The target is a subunit of the mitochondrial import inner membrane translocase from jawed vertebrates. Its binding site runs along helices that display methionines, leucines and other nonpolar side chains among charged ones.

The target sequence is: MDPLRAQQLAAELEVEMMADMYNRMTQCCHRKCVPPHYKEAELSKGESVCLDRCVSKYLDIHERMGKKLTELSMQDEELMKRVQQSSGPA

The starting binder, an 87-residue minibinder, is: SKEEIKELKKELKELKKEAKKLAKEKGVDIEEILEEIDELYEDAEEELNKDKLEPDDEKAREFFRAWGLKQEILVFKRIIKELKEIN

Folding the sequences together gives this model.
């Protein structure tokens, strides 16, 4: 397989999943912290604190998962080299 | 969603079986490598479960689980393609 093509597929997946995750996070935190009656009204101090806490938790999880996926990708590349060496004709 | 995760797990299971079968056909000893990949992704999923999420946040956990499964599927597809290219 073309290594550049494989990297492009993985990067495309990451971009799509990150965009989808941010949309889900925003919707979840908004439902949890902001009453459905308000749309562009002023946020109370309690609503603002709730949103900050909710968003911070999701961002922390996203950062941890992203680091893990990057570590996995590096280890996958090393293991793939072992697969390629095992399949060599020599 | 829970249904998406079930479908992804099925696909991954089939890809793992195909990779093992193809490796045997081609005489390539990579079974330990395949197990290492699977263990790495299981460890990542386990770390996600350590975070306390509220009940409404379970969809976020499912999303990350699906993301990890999709990434693992891509890795096994790469392995299968490499094995098929062996003469």

All structures and outcomes here are computed predictions, not laboratory measurements. Each design adds mutations to the running best, initially the starting binder.

Would a binder with phenylalanine in place of Ile37, lysine in place of Phe63 and glutamate in place of Arg78 bind more weakly or more strongly? Far more weakly, the prediction says. No reliable pose emerges. Losing Phe63's contacts with target Met17 and Met21 may matter, but the three mutations cannot be separated here.

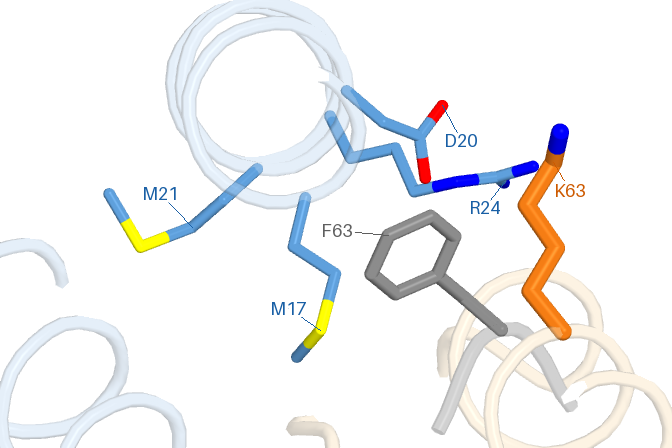
Lysine in place of Phe63 near target Met17, Asp20, Met21 and Arg24, with the old side chain gray, the new orange and the target's residues blue. These views use one predicted model apiece and draw its polar contacts as dashes; the discussion ignores those that don't recur across predictions.

Is tyrosine in place of Ala44 tolerated without loss of affinity? Yes, and predicted affinity even improves. Alanine only grazes target Lys68 and Leu72, whereas tyrosine rests against both, plus Met65 and Leu69. The ring probably fills nonpolar space that a methyl group leaves open. This design becomes the running best.

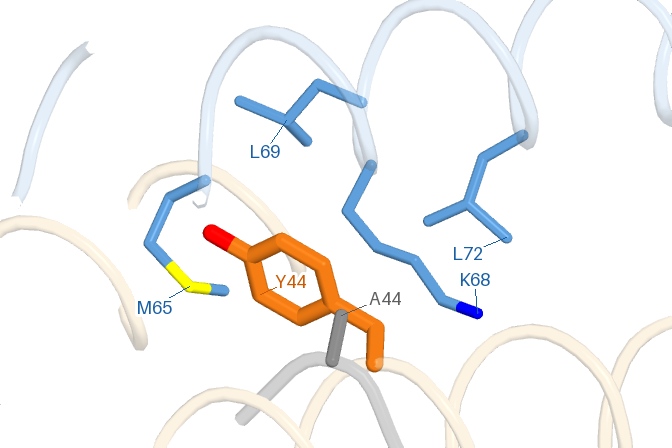
Tyrosine in place of Ala44, with target Met65, Lys68, Leu69 and Leu72.

With glutamate in place of Lys59 and leucine in place of Phe63, does the binder bind more or less avidly? More avidly, as modelled. Lys59 sits near the like charge of target Arg31, while glutamate forms a salt bridge with target Arg24, so an acid seems to suit this basic patch. Leucine keeps the ring's contacts with target Met17, Asp20 and Met21, though not Arg24. Both mutations carry forward.

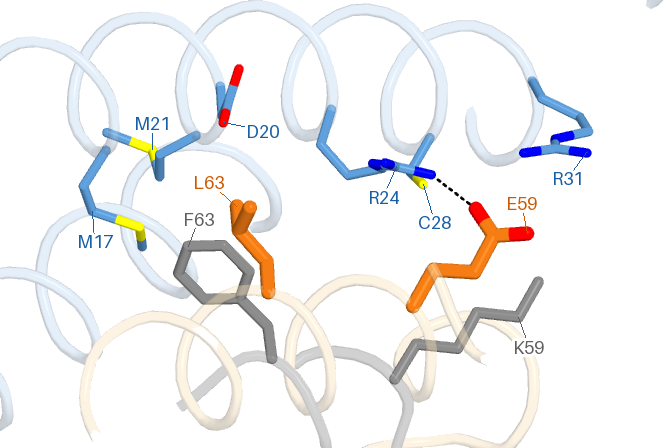
Glutamate in place of Lys59 and leucine in place of Phe63, with target Met17, Met21, Arg24 and Arg31.

Is phenylalanine in place of Leu63 harmful or helpful? Neither, by prediction. The restored ring regains target Arg24 without clear benefit, so Leu63 stays. Since either side chain serves, the preceding gain probably comes from Glu59.

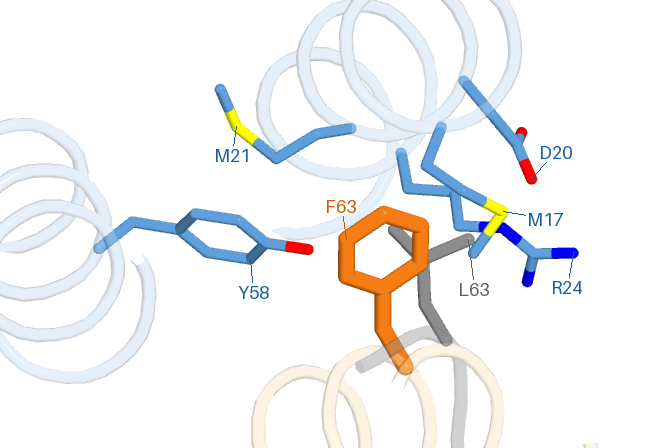
Phenylalanine in place of Leu63, with target Met17, Asp20, Met21 and Arg24.

Would valine in place of Tyr41, methionine in place of Leu48 and methionine in place of Ile79 weaken or strengthen binding? Weaker binding is expected. The methionines retain the old contacts with target Met65 and Met80, respectively. Valine, however, loses tyrosine's packing against target Leu72 and its hydrogen bond to Asp76, a plausible but unproven cause.

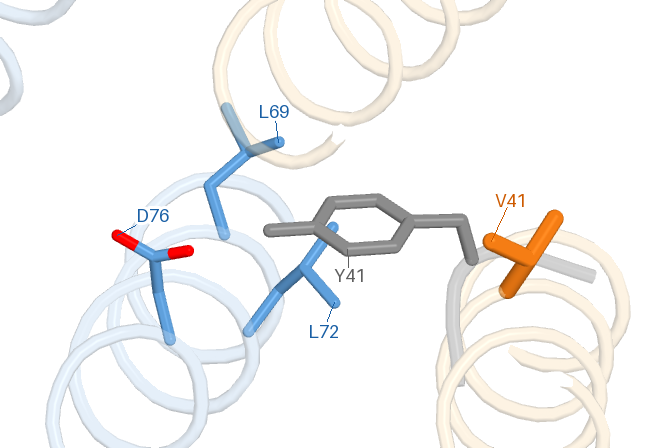
Valine in place of Tyr41, with target Leu69, Leu72 and Asp76.

Is glutamate in place of Arg78 tolerated without loss of affinity? Yes, and computed affinity rises. Arginine pairs with target Glu77 and touches Met1, Ala6 and Met80. Glutamate pairs instead with target Arg5, touching Leu9 and still Met80. With both charges nearby, a charge reversal can apparently find a new partner. Glu78 is kept, and now seems an unlikely culprit in the first design.

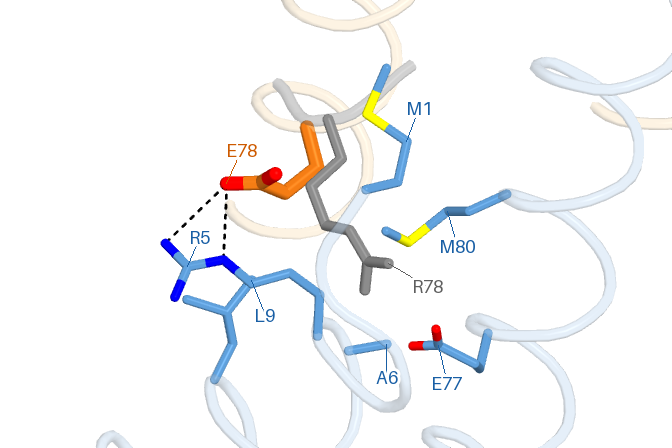
Glutamate in place of Arg78, with target Arg5, Leu9, Glu77 and Met80.

With serine in place of Tyr41, serine in place of Tyr44 and lysine in place of Leu63, is binding more or less avid? Much less avid, according to the prediction, which yields no dependable pose. The mutations remove two rings that cover the target from Met65 to Asp76 and put a charge where leucine meets target Met21. Together they probably sacrifice too much nonpolar contact.

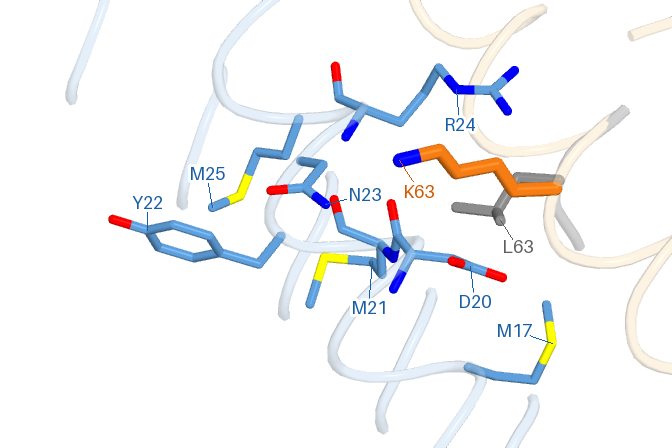
Lysine in place of Leu63, overlaid on the earlier design's pose, with target Asp20, Met21 and Arg24.

Are tryptophan in place of Ile33 and isoleucine in place of Asp51 harmful or helpful? Harmful to predicted binding. Tryptophan keeps target Arg82 and Val83 but trades Leu79 for Ser86. In a binder loop, Ile51 touches target Ile61 and Arg64 but cannot reproduce aspartate's salt bridge to that arginine. Either loss could contribute.

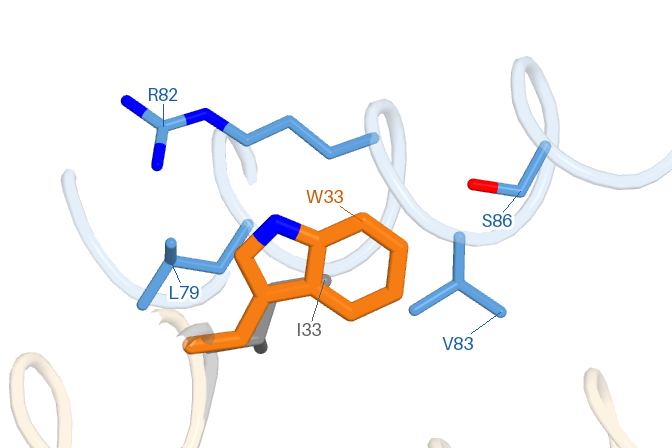
Tryptophan in place of Ile33, with target Leu79, Arg82, Val83 and Ser86.

Would tryptophan in place of Ile33 alone make binding weaker or stronger? Weaker, as computed. Of isoleucine's target partners, Leu79, Arg82 and Val83, only Val83 remains. The bulky ring seems a poorer fit than the compact branched chain, and it lowers predicted affinity even with binder Asp51 intact.

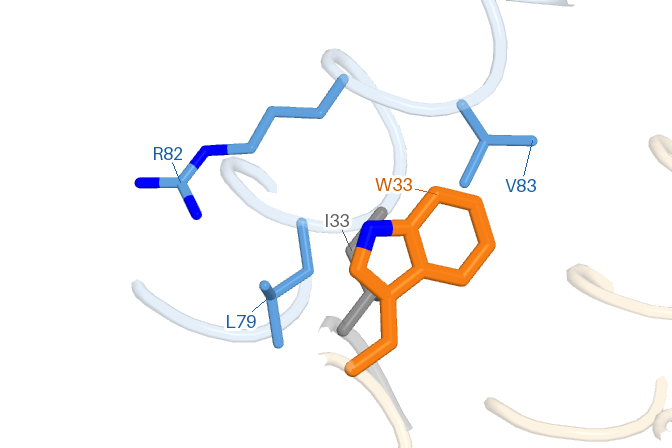
Tryptophan in place of Ile33, with target Leu79, Arg82 and Val83.

Are aspartate in place of Glu36 and glutamate in place of Lys52 tolerated? Yes, with predicted affinity about unchanged. The shorter acid still touches target Leu79 and pairs with Arg82, while binder loop position 52 has no lasting target contact with either charge. Neither mutation is kept.

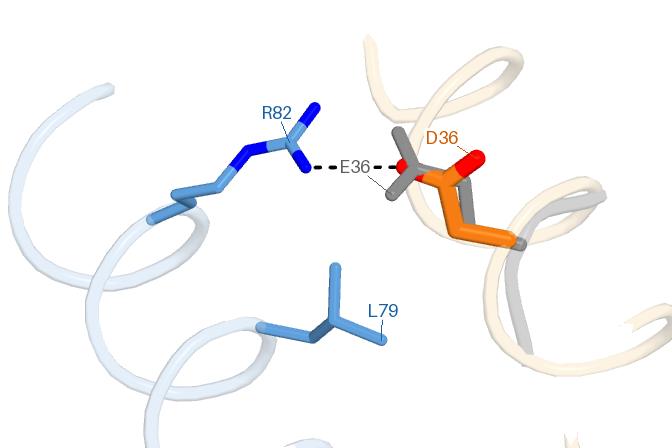
Aspartate in place of Glu36, with target Leu79 and Arg82.

With histidine in place of Val28, tryptophan in place of Tyr44 and tryptophan in place of Glu47, does the binder bind more or less avidly? Far less avidly, as modelled. Valine touches target Ser86, whereas histidine hydrogen-bonds to its backbone and touches Ser87. Binder Trp44 keeps tyrosine's partners and adds target Leu72. Binder Trp47 lies against target Met65 and Lys68 but forfeits glutamate's salt bridge and hydrogen bond with Arg64. That loss, or crowding between two large rings a helical turn apart, may outweigh the additions.

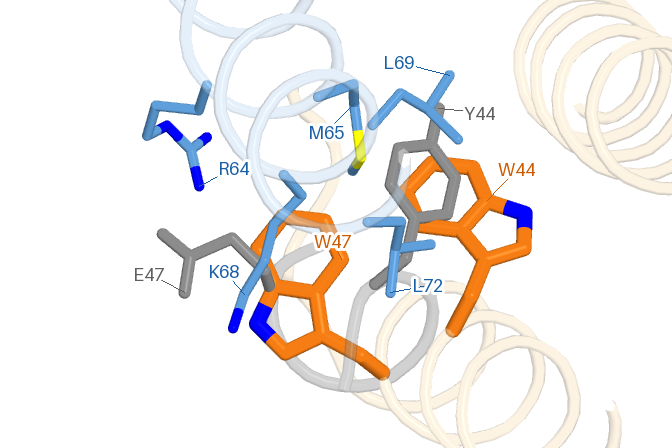
Tryptophans in place of Tyr44 and Glu47, with target Arg64, Met65, Lys68 and Leu72.

Are aspartate in place of Glu4, isoleucine in place of Ala60 and phenylalanine in place of Leu63 harmful or helpful? Helpful, by prediction. Binder position 4 makes no stable contact either way. Isoleucine extends alanine's contact with target Tyr58 to Lys57, and phenylalanine adds target Met17 and Arg24 to Asp20 and Met21. Fuller packing may explain the gain, though phenylalanine alone makes little difference in an earlier design and Ile60 is not tested separately. All three join the running best.

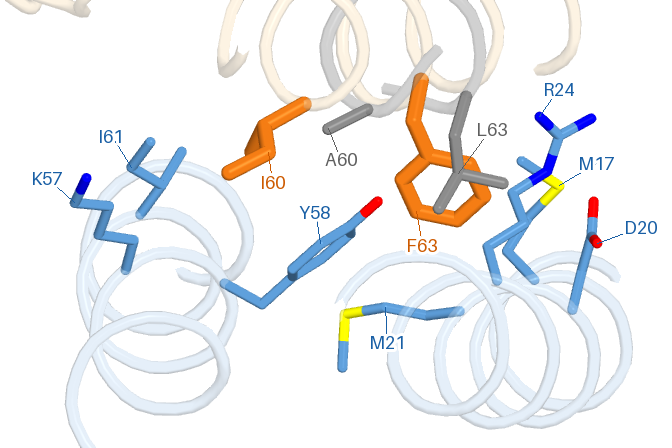
Isoleucine in place of Ala60 and phenylalanine in place of Leu63, with target Met17, Arg24, Lys57 and Tyr58.

Would tyrosine in place of Glu82 weaken or strengthen binding? Probably neither; the predictions are roughly equal. Tyrosine keeps target Met1 and Gln84, reaches Val83 and hydrogen-bonds to Ser87. Meanwhile binder Ile86 loses target Ser87 and binder Glu78 packs less against target Arg5, perhaps cancelling the gain. Glu82 stays.

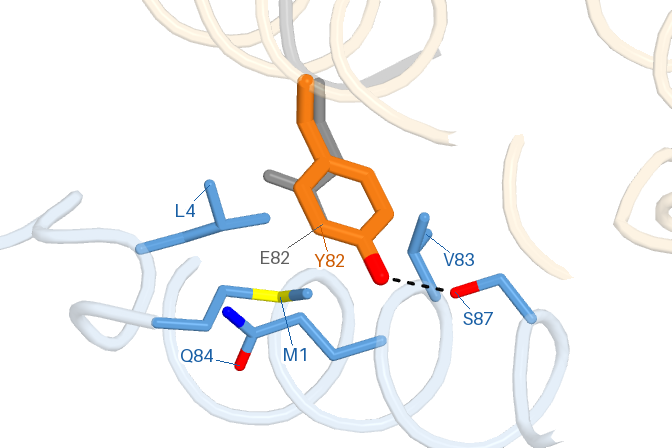
Tyrosine in place of Glu82, with target Met1, Val83, Gln84 and Ser87.

Are phenylalanine in place of Leu40, isoleucine in place of Tyr41 and glutamate in place of Tyr44 tolerated without loss of affinity? No, predicted affinity falls sharply. Phenylalanine keeps target Leu72 but exchanges Gln75 for Lys68, and isoleucine loses hold of target Leu72 and Asp76. Glutamate retains only target Met65, bringing a charge to a largely nonpolar patch. The tyrosines again look important, although the blame cannot be divided.

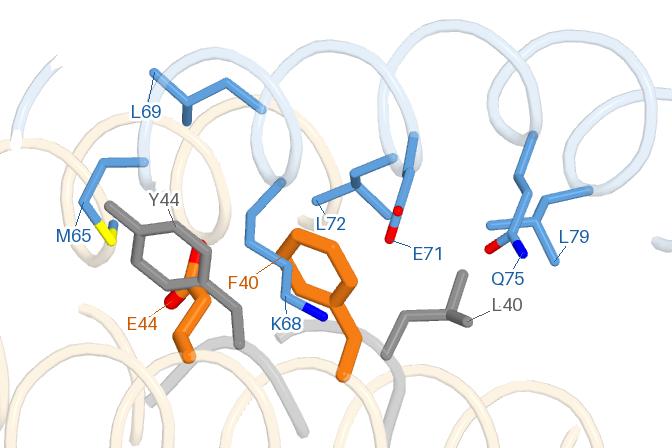
Phenylalanine in place of Leu40 and glutamate in place of Tyr44, with target Met65, Lys68, Leu72 and Gln75.

With valine in place of Ile37 and aspartate in place of Gln71, is binding more or less avid? Less avid, as computed. Valine still touches target Leu79. Glutamine contacts target Ala10 and Leu13 and hydrogen-bonds to the backbone of Leu69. Aspartate touches both leucines but lacks glutamine's amide donor, loses that bond and sits near the like charge of target Asp76, which may explain the pair's decline.

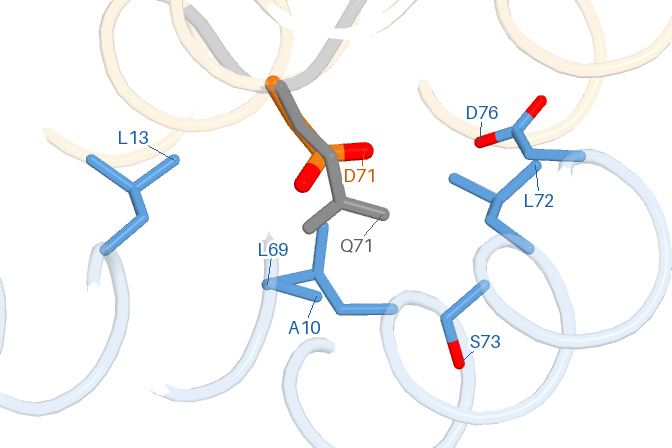
Aspartate in place of Gln71, with target Ala10, Leu13, Leu69 and Asp76.

Are serine in place of Phe64, phenylalanine in place of Lys70 and asparagine in place of Glu78 harmful or helpful? Very harmful, the prediction indicates. Serine keeps target Met65 but loses Ile61 and His62. Phenylalanine fails to hold lysine's target partners, Leu13 and Met17. Uncharged asparagine keeps target Met80 but gives up Leu9 and the Arg5 salt bridge. All three positions lose contact, so each may contribute.

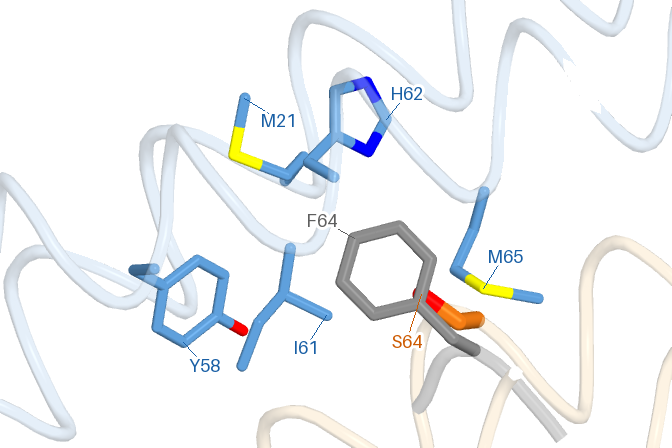
Serine in place of Phe64, with target Ile61, His62 and Met65.

Would tryptophan in place of Tyr44 alone give weaker or stronger binding? Weaker, as modelled. Both rings touch target Met65, Lys68, Leu69 and Leu72, so the local contacts do not explain it. Elsewhere, binder Ile30 loses target Val83 and binder Trp67 loses target Met18, possibly because the larger ring shifts the fit.

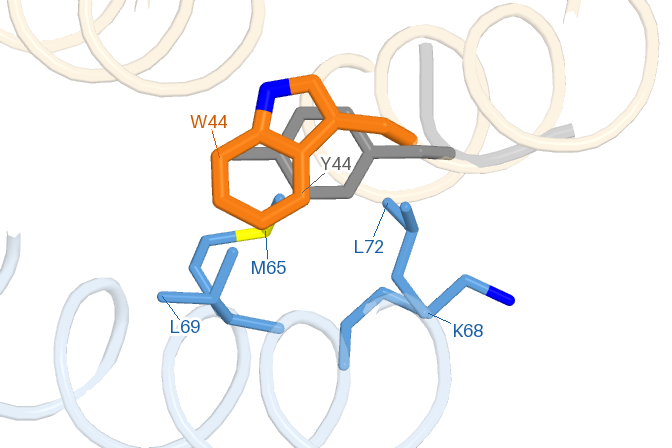
Tryptophan in place of Tyr44, with target Met65, Lys68, Leu69 and Leu72.

Is methionine in place of Leu74 tolerated without loss of affinity? Yes, computed affinity is about the same. Both nonpolar side chains lie against target Leu9 and Leu13, which seem to accept either shape. The running best keeps leucine.

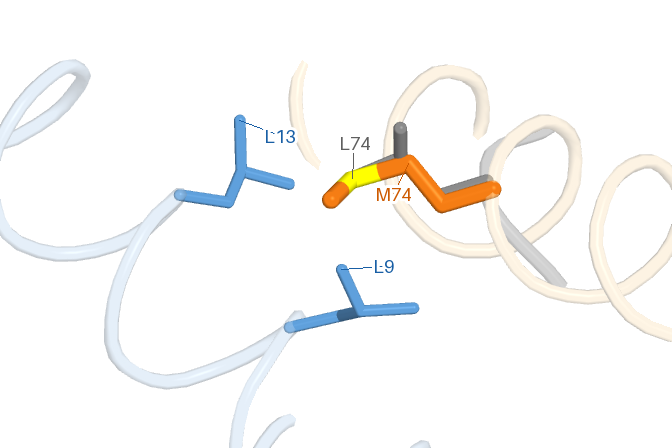
Methionine in place of Leu74, with target Leu9 and Leu13.

The best design overall is predicted to bind far better than the start, and its interface is modelled with confidence. It carries Asp4, Tyr44, Glu59, Ile60 and Glu78, with position 63 back at its original phenylalanine.

Its sequence is: SKEDIKELKKELKELKKEAKKLAKEKGVDIEEILEEIDELYEDYEEELNKDKLEPDDEEIREFFRAWGLKQEILVFKEIIKELKEIN

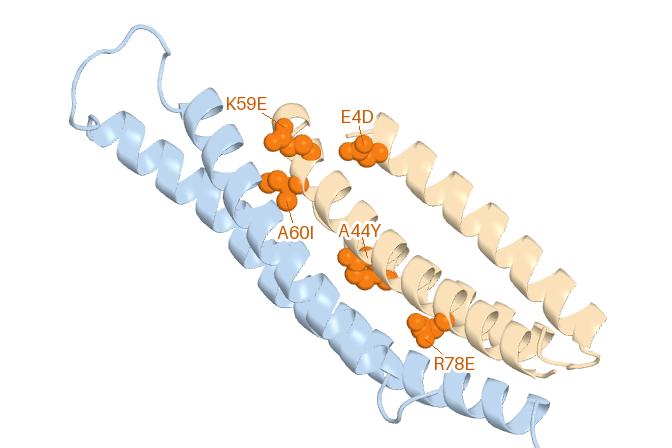
The final complex, with the target pale blue, the binder pale orange and side chains that differ from the start as orange spheres.

Against this target, the predictions favor a broad nonpolar face built from the binder's second and third helices. On the second, they favor compact Ile33 against target Leu79 and Val83, Tyr41 reaching target Leu72 and Asp76, and Tyr44 over target Met65 and Leu69. On the third, they favor phenylalanine or leucine at 63 beside target Met21, and leucine or methionine at 74 beside target Leu9 and Leu13. Binder Ile60, Phe64 and the hydrogen-bonding Gln71 also appear useful, though, like Tyr41, they are tested only in combinations. Binder Trp67 makes broad contact but is never varied.

Around that face, the predictions favor acids opposite the target's arginines: binder Glu59 near target Arg24 and Arg31, binder Glu78 at target Arg5 and, less certainly, binder Glu47 and Asp51 at target Arg64. They disfavor tryptophan at binder positions 33 and 44, along with combinations that strip away the interface's aromatic rings, put charges on its nonpolar patches or set an acid beside target Asp76.